# Substitutions in a minibinder against an ACT domain

The surface this binder covers has two parts: an exposed strand edge, offering backbone hydrogen bonds, and a neighboring helix, offering mostly hydrophobic side chains. It belongs to an acetolactate synthase small subunit-like ACT domain-containing protein from Desulfovibrionaceae.

Target sequence: MTTPIRENTASESPRAELELATRDALGALRHVAACLARRSHELLGLSCLPGPAGQGLLLVAVADDGRLERLLAELRALPEVCGARLTRAAGASLAEPVAA

Starting binder, 68 residues: SRLAFLETLLRIARDTARSPRRRGIRRPDLLSLLFLDPERGVLDGYLFRVTAGRVVERPVTIPLPPRN

Folding the sequences together gives this model.
């Protein structure tokens, strides 16, 4: 049944990850960092996996502060970004299936 | 070039270390720069830990799962 709300933890914001496929990983790195700072998003982690011809994958972990839909849209609009998807912490909201 | 990626990630790490909202003395940020090495089946590169206004870089090699 339900228990006292007195709940455990949840002390920190949940973690969310944005996966960015890029045609210019270096340029994307720079623009993503500027975007997070401008929008006051809390960066929790960043992985860069460069590939051929300057392409690459960025995995950006941020605190899920309820404002990530606009962030995702802005990152998708970056000239270096070919695709972006957002995944939230388990149970918060299933990663919405990406239309493609 | 790898050097440009490394310098860019180090700059991001330093900027993160200075952010008031991310002064994560307790929770270091983990940044990584990883290159696929298909001959060895690994990701090879660097991890960066950002703590207390400090960035520490170390090399790393991460095995990929075998393919079936």

The binder's first strand pairs with target L46 and C48, while its first helix lies against target L26, L29 and A33. Every structure here is predicted, and every effect rests on a computed assessment of the interface rather than a measurement. Each mutant is compared with the parent, the best design so far.

## F5E/R22Y/F35M

On the binder's helix, F5 nestles among target A25, L26, C48 and P50, and R22 forms a salt bridge with target E42. On its strand, F35 rests on target P50. Where does this mutant belong: stronger binder, weaker binder, or no change?

Result: A far weaker binder, by prediction, with no reliable placement on the target. Burying a charge at position 5 is a plausible cause, though the other substitutions may contribute.

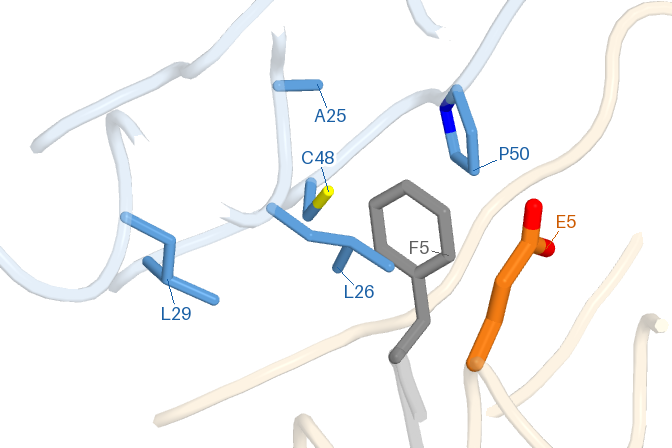
F5E beside target A25, L26, L29, C48 and P50, with the old side chain gray, the new one orange and target residues blue. Here and below, any dashes link polar atoms that lie close in one sampled model; a bond that most other predictions lack is treated as absent in the text.

## P20R/R21K/S32E

In the binder's helix, P20 has no stable contact and R21 grazes target S40 and E42. Binder S32 pairs its backbone with target L46 and C48 and hydrogen-bonds to target S47. What do these substitutions do to the strength of the complex?

Result: Nothing notable is predicted. E32 keeps serine's bonds and adds packing against target S47, R20 brushes target L43, and K21 makes no lasting contact. Binder L30 loses its backbone bond to target L46, so gains and losses may cancel.

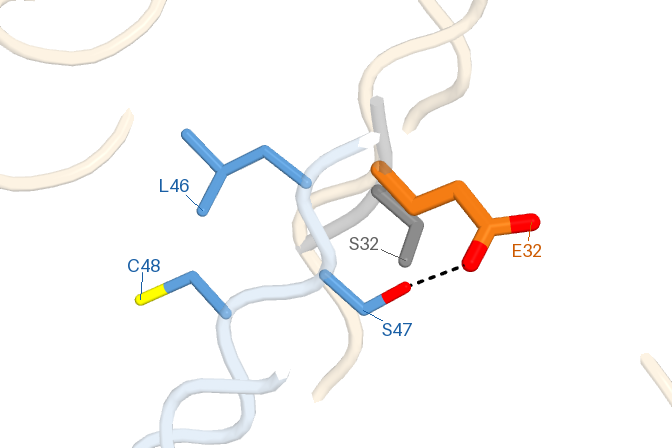
S32E beside target L46, S47 and C48.

## R11V/R21L/L30V

Binder R11, on the helix, sits near the like charge of target R30. Binder R21 skims target S40 and E42, and strand residue L30 bonds through its backbone to target L46. Does this mutant enhance binding?

Result: No, it reduces predicted binding. V30 keeps the backbone bond, while V11 and L21 have no steady partners. Removing a likely repulsion brings no net benefit, and the contacts do not clearly explain the loss.

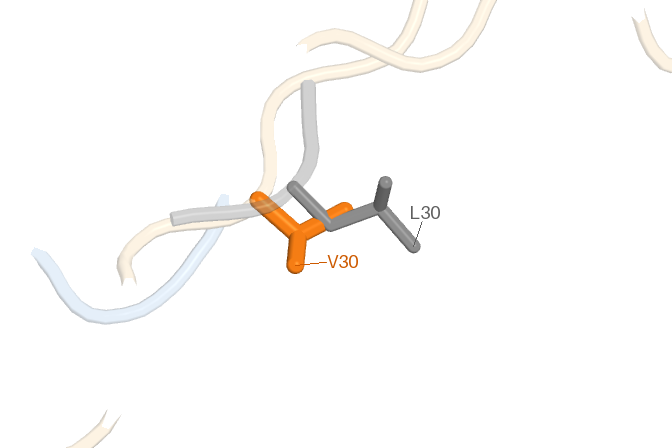
L30V on the binder's first strand.

## T8E/R22L

Along the binder's helix, T8 leans on target L29 and R30, and R22 pairs with the charge of target E42. What happens to affinity when both are replaced?

Result: Predicted affinity holds steady. E8 touches target L26, L29 and R30, forming a salt bridge with the arginine, while L22 hardly reaches target E42. One salt bridge may be compensating for the other.

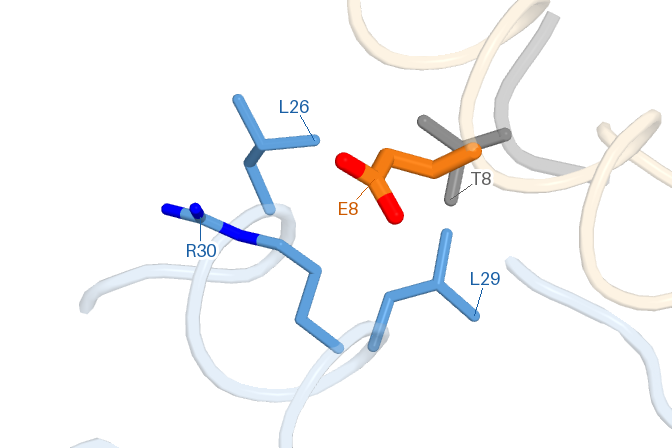
T8E beside target L26, L29 and R30.

## S32D/V55I

Binder S32 bonds to target L46, S47 and C48, whereas V55, on the binder's fourth strand, has no regular contact. Is this a stronger binder, a weaker one, or much the same?

Result: Much weaker in the prediction, which finds no dependable bound arrangement. Suspicion falls on S32D because it lies within the strand pairing. Glutamate is tolerated there, so aspartate's shorter reach and poor fit to strands seem likelier causes than charge alone.

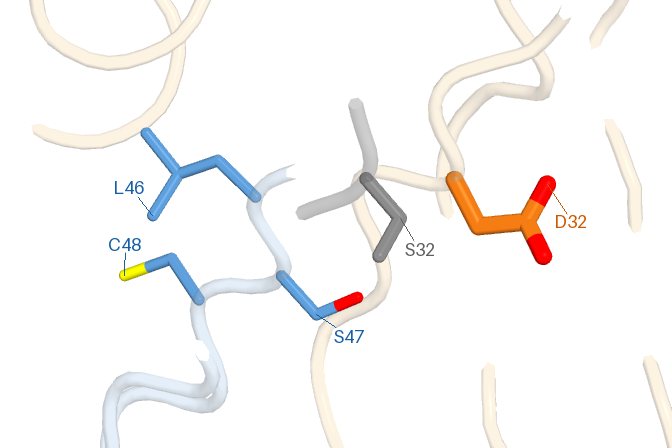
S32D beside target L46, S47 and C48.

## A4E/S32D

Binder A4, early in the helix, touches target L26, and binder S32 pairs with the target's strand edge. How does this combination affect the strength of the complex?

Result: It greatly weakens the modelled complex, leaving the binder's position uncertain. A second collapse with a different companion adds to the case against S32D, although A4E could do harm of its own.

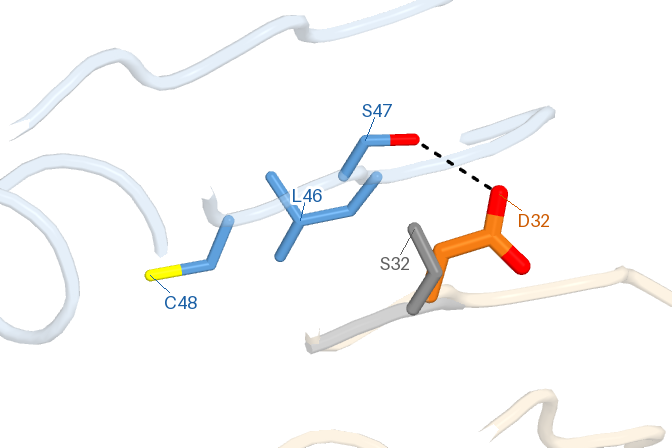
S32D with target strand residues L46, S47 and C48.

## I12F/R21L

On the binder's helix, I12 fits against target L29, A33 and L46, while R21 lightly touches target S40 and E42. Does this pair improve binding?

Result: No, computed binding is reduced. The binder shifts: F12 leaves target L29 and meets target A33, L36, L43 and L46, and binder P28 reaches target L43. The ring may be too bulky for the original fit, but R21L has now appeared in two weaker predictions and could share the blame.

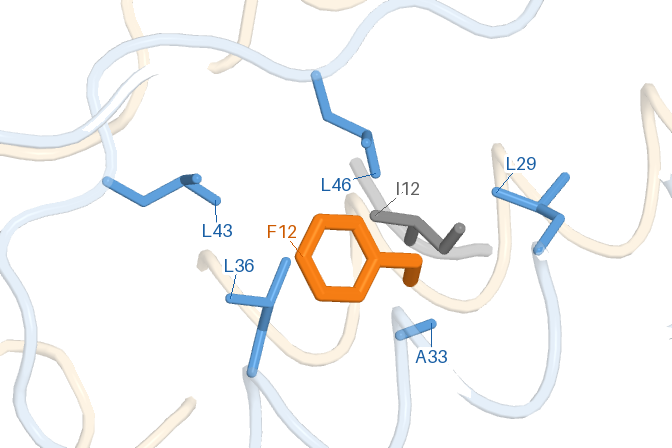
I12F among target L29, A33, L36, L43 and L46.

## L34E

On the binder's strand, L34 makes a backbone bond with target C48 and lies against target L49. What happens to affinity when glutamate is introduced?

Result: Predicted affinity falls steeply, and no trustworthy complex emerges. Here a single substitution is responsible. A carboxylate probably pays heavily for shedding water beside the nonpolar target L49.

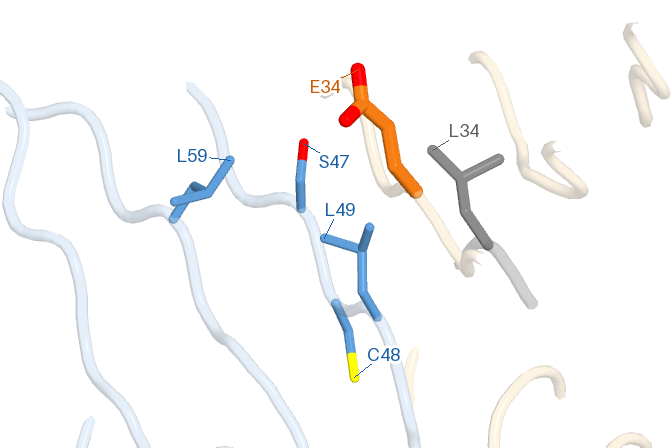
L34E beside target S47, C48, L49 and L59.

## T8E/S32D/L34Y

Binder T8 contacts target L29 and R30. Binder S32 and L34 both bond to the target strand, with L34 also covering target L49. Which bin fits: stronger, weaker, or unchanged?

Result: Far weaker, as modelled, with no clear way of docking. S32D is again the common suspect, so this says little about tyrosine at position 34.

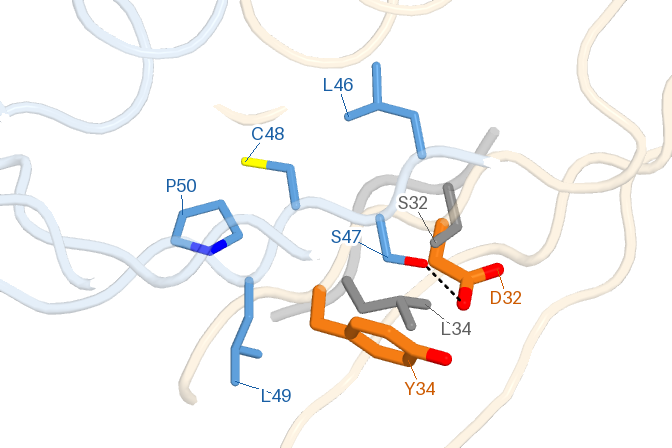
S32D and L34Y along target L46, S47, C48, L49 and P50.

## L34I/F35N

Binder strand neighbors L34 and F35 cover target L49 and P50, respectively. What does replacing both do to the complex?

Result: It is predicted to weaken it severely, and the binder cannot be placed with confidence. Asparagine removes an aromatic face suited to proline, and isoleucine branches closer to the backbone than leucine. Either could disturb this end of the strand.

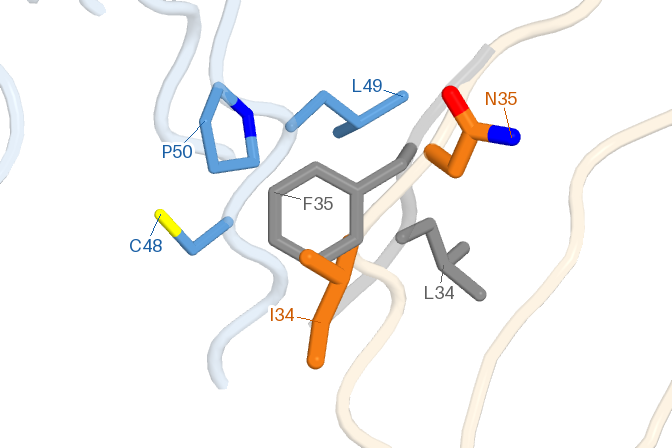
L34I and F35N beside target C48, L49 and P50.

## G53E

Binder G53 lies in a loop with no persistent target contact. Does glutamate here enhance binding?

Result: No, predicted binding is essentially unaltered. E53 also finds no partner on the target, and its charge probably stays in water.

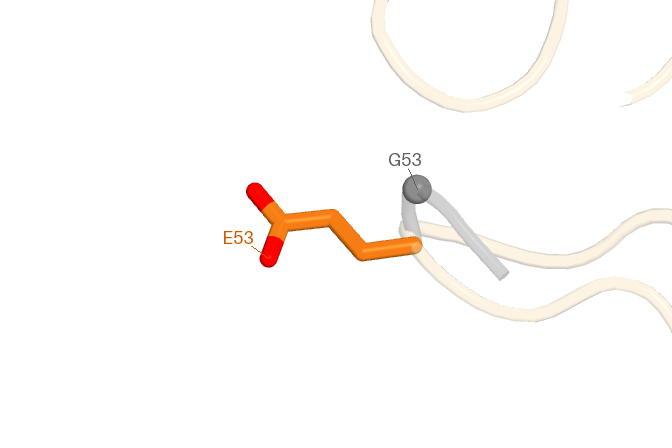
G53E in a binder loop.

## L9F/D29A/L30Y

Binder L9, on the helix, presses against target L29 and L46. On the binder's strand, D29 just reaches target L43 and L44, and L30 bonds to the backbone of target L46. How does affinity respond to these substitutions?

Result: Predicted affinity rises sharply, and this mutant becomes the parent. F9 keeps leucine's partners and adds target C48, A29 settles on target L44, and Y30 makes backbone bonds with target L44 and L46. Elsewhere, binder R21 and R27 bond to the backbones of target S40 and S13, respectively, and binder I25 meets target E42. Fuller hydrophobic packing and longer strand pairing could both help, but no substitution is isolated.

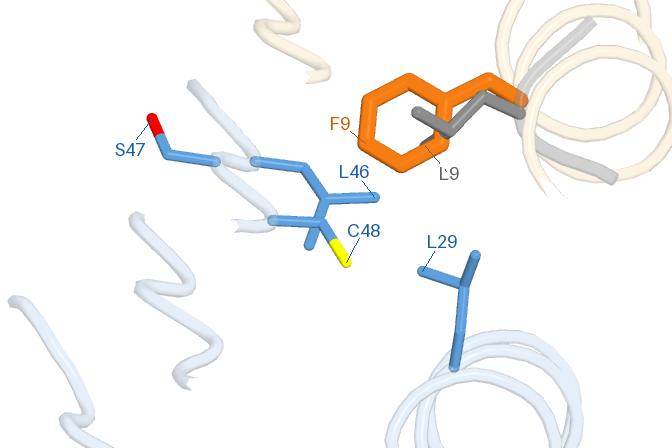
L9F beside target L29, L46, S47 and C48.

## T16I/L34Y

In the new parent, helix residue T16 grazes target L43, and strand residue L34 holds its backbone bond to target C48. Should we expect a stronger binder, a weaker binder, or no change?

Result: No appreciable change is predicted. I16 rests against target L43, Y34 keeps the backbone bond, and binder T8 replaces A4 against target L26. Binder R21 and R27 lose their bonds to the target backbone. In this setting, position 34 appears to accept a large uncharged ring.

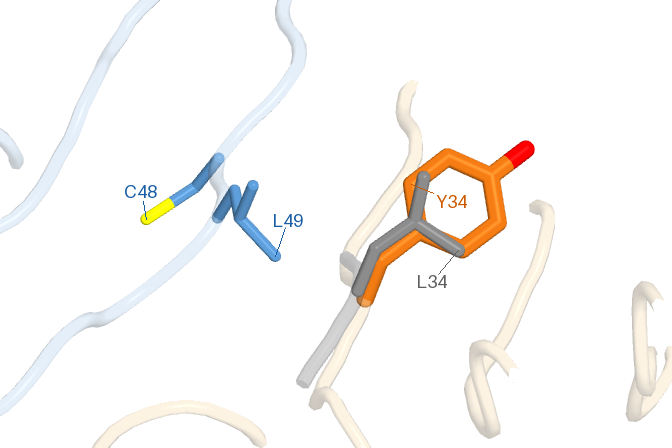
L34Y beside target C48 and L49.

## L10R/Y30L

Binder L10, on the helix, makes no sustained target contact, while Y30 pairs with the backbones of target L44 and L46. What does this mutant do to the strength of the complex?

Result: It strengthens the predicted complex, and both substitutions carry forward. R10 has no steady target partner, L30 retains both backbone bonds, and binder L31 loses its packing against target L46. These contacts do not explain the gain, but they show that the longer pairing does not require tyrosine.

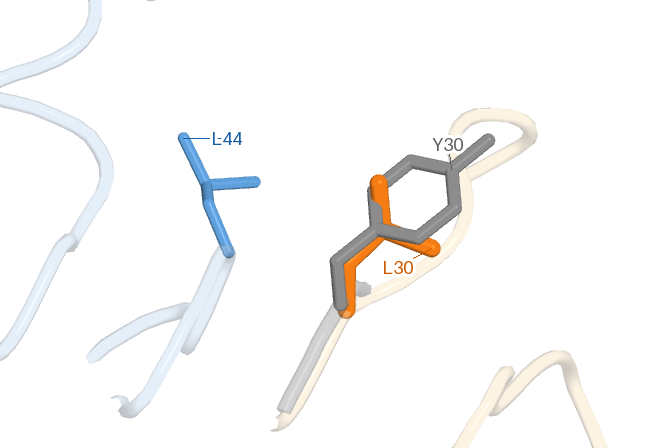
Y30L beside target L44.

## T16V/L30Y/S32E

Binder T16 skims target L43, while binder L30 and S32 together pair with target L44, L46 and C48. Does changing all three enhance binding?

Result: No, computed binding stays about level. V16 still only brushes target L43, the backbone bonds persist, and E32 adds packing against target S47. Tyrosine's return brings no net cost, which cautions against crediting the previous gain to Y30L alone.

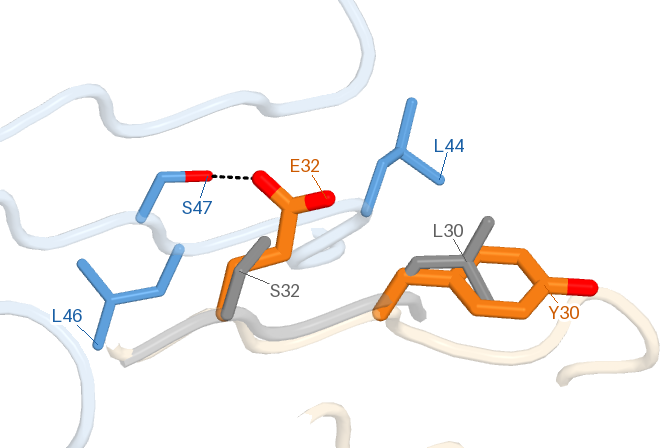
S32E and L30Y beside target L44, L46 and S47.

## P20H

Binder P20 sits late in the helix, without a stable target contact. What happens to affinity when histidine takes its place?

Result: Predicted affinity rises, and the substitution is kept. H20 only grazes target E42 and L43, but other contacts rearrange. Binder F5 gains target L29, binder T8 gains target L26, and binder R23 bonds to the backbone of target S40. Binder A4, I12 and R21 lose packing against target L26, L29 and S40, respectively. Removing proline may let the helix end settle differently. P20R brings no gain in its earlier combination, however, so the replacement or its surroundings probably matter too.

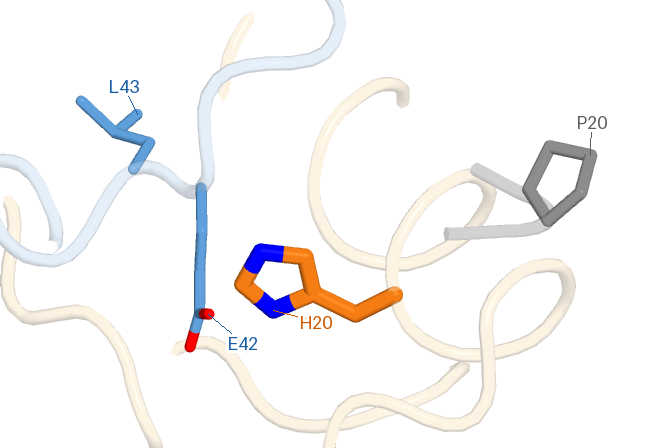
P20H beside target E42 and L43.

## What this target wants from a binder

The best design overall carries L9F/L10R/P20H/D29A, with position 30 back at leucine. It has a confidently modelled interface and is predicted to bind far better than the start.

Final sequence: SRLAFLETFRRIARDTARSHRRRGIRRPALLSLLFLDPERGVLDGYLFRVTAGRVVERPVTIPLPPRN

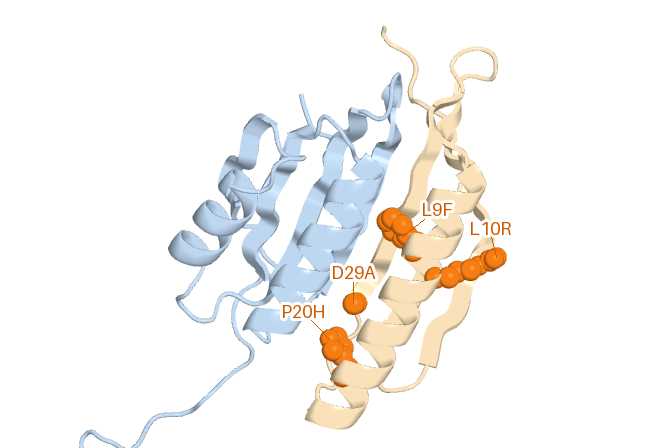
The whole final complex, with the target pale blue, the binder pale orange and side chains that differ from the start as orange spheres.

The predictions favor a binder strand whose positions 30, 32 and 34 pair with the backbones of target L44, L46 and C48. Position 30 accepts leucine or tyrosine, and 32 accepts serine or glutamate. Position 34 suits leucine, with tyrosine tolerated in a later parent. Nonpolar side chains flank this pairing: binder A29 on target L44, and binder L33 and F35 on target P50.

On the helix, they favor phenylalanines at 5 and 9 over the hydrophobic patch around target L29 and C48, with isoleucine at 12 against target A33 and L46. Histidine is preferred to proline at 20. Arginine at 10 belongs to a favorable pair, though its own role is unresolved.

The clearest thing to avoid is glutamate at 34, followed by aspartate at 32, which accompanies a large predicted loss wherever it appears. Combined substitutions also suggest caution about a charge at 5, a larger side chain at 12, leucine at 21 and loss of the aromatic ring at 35.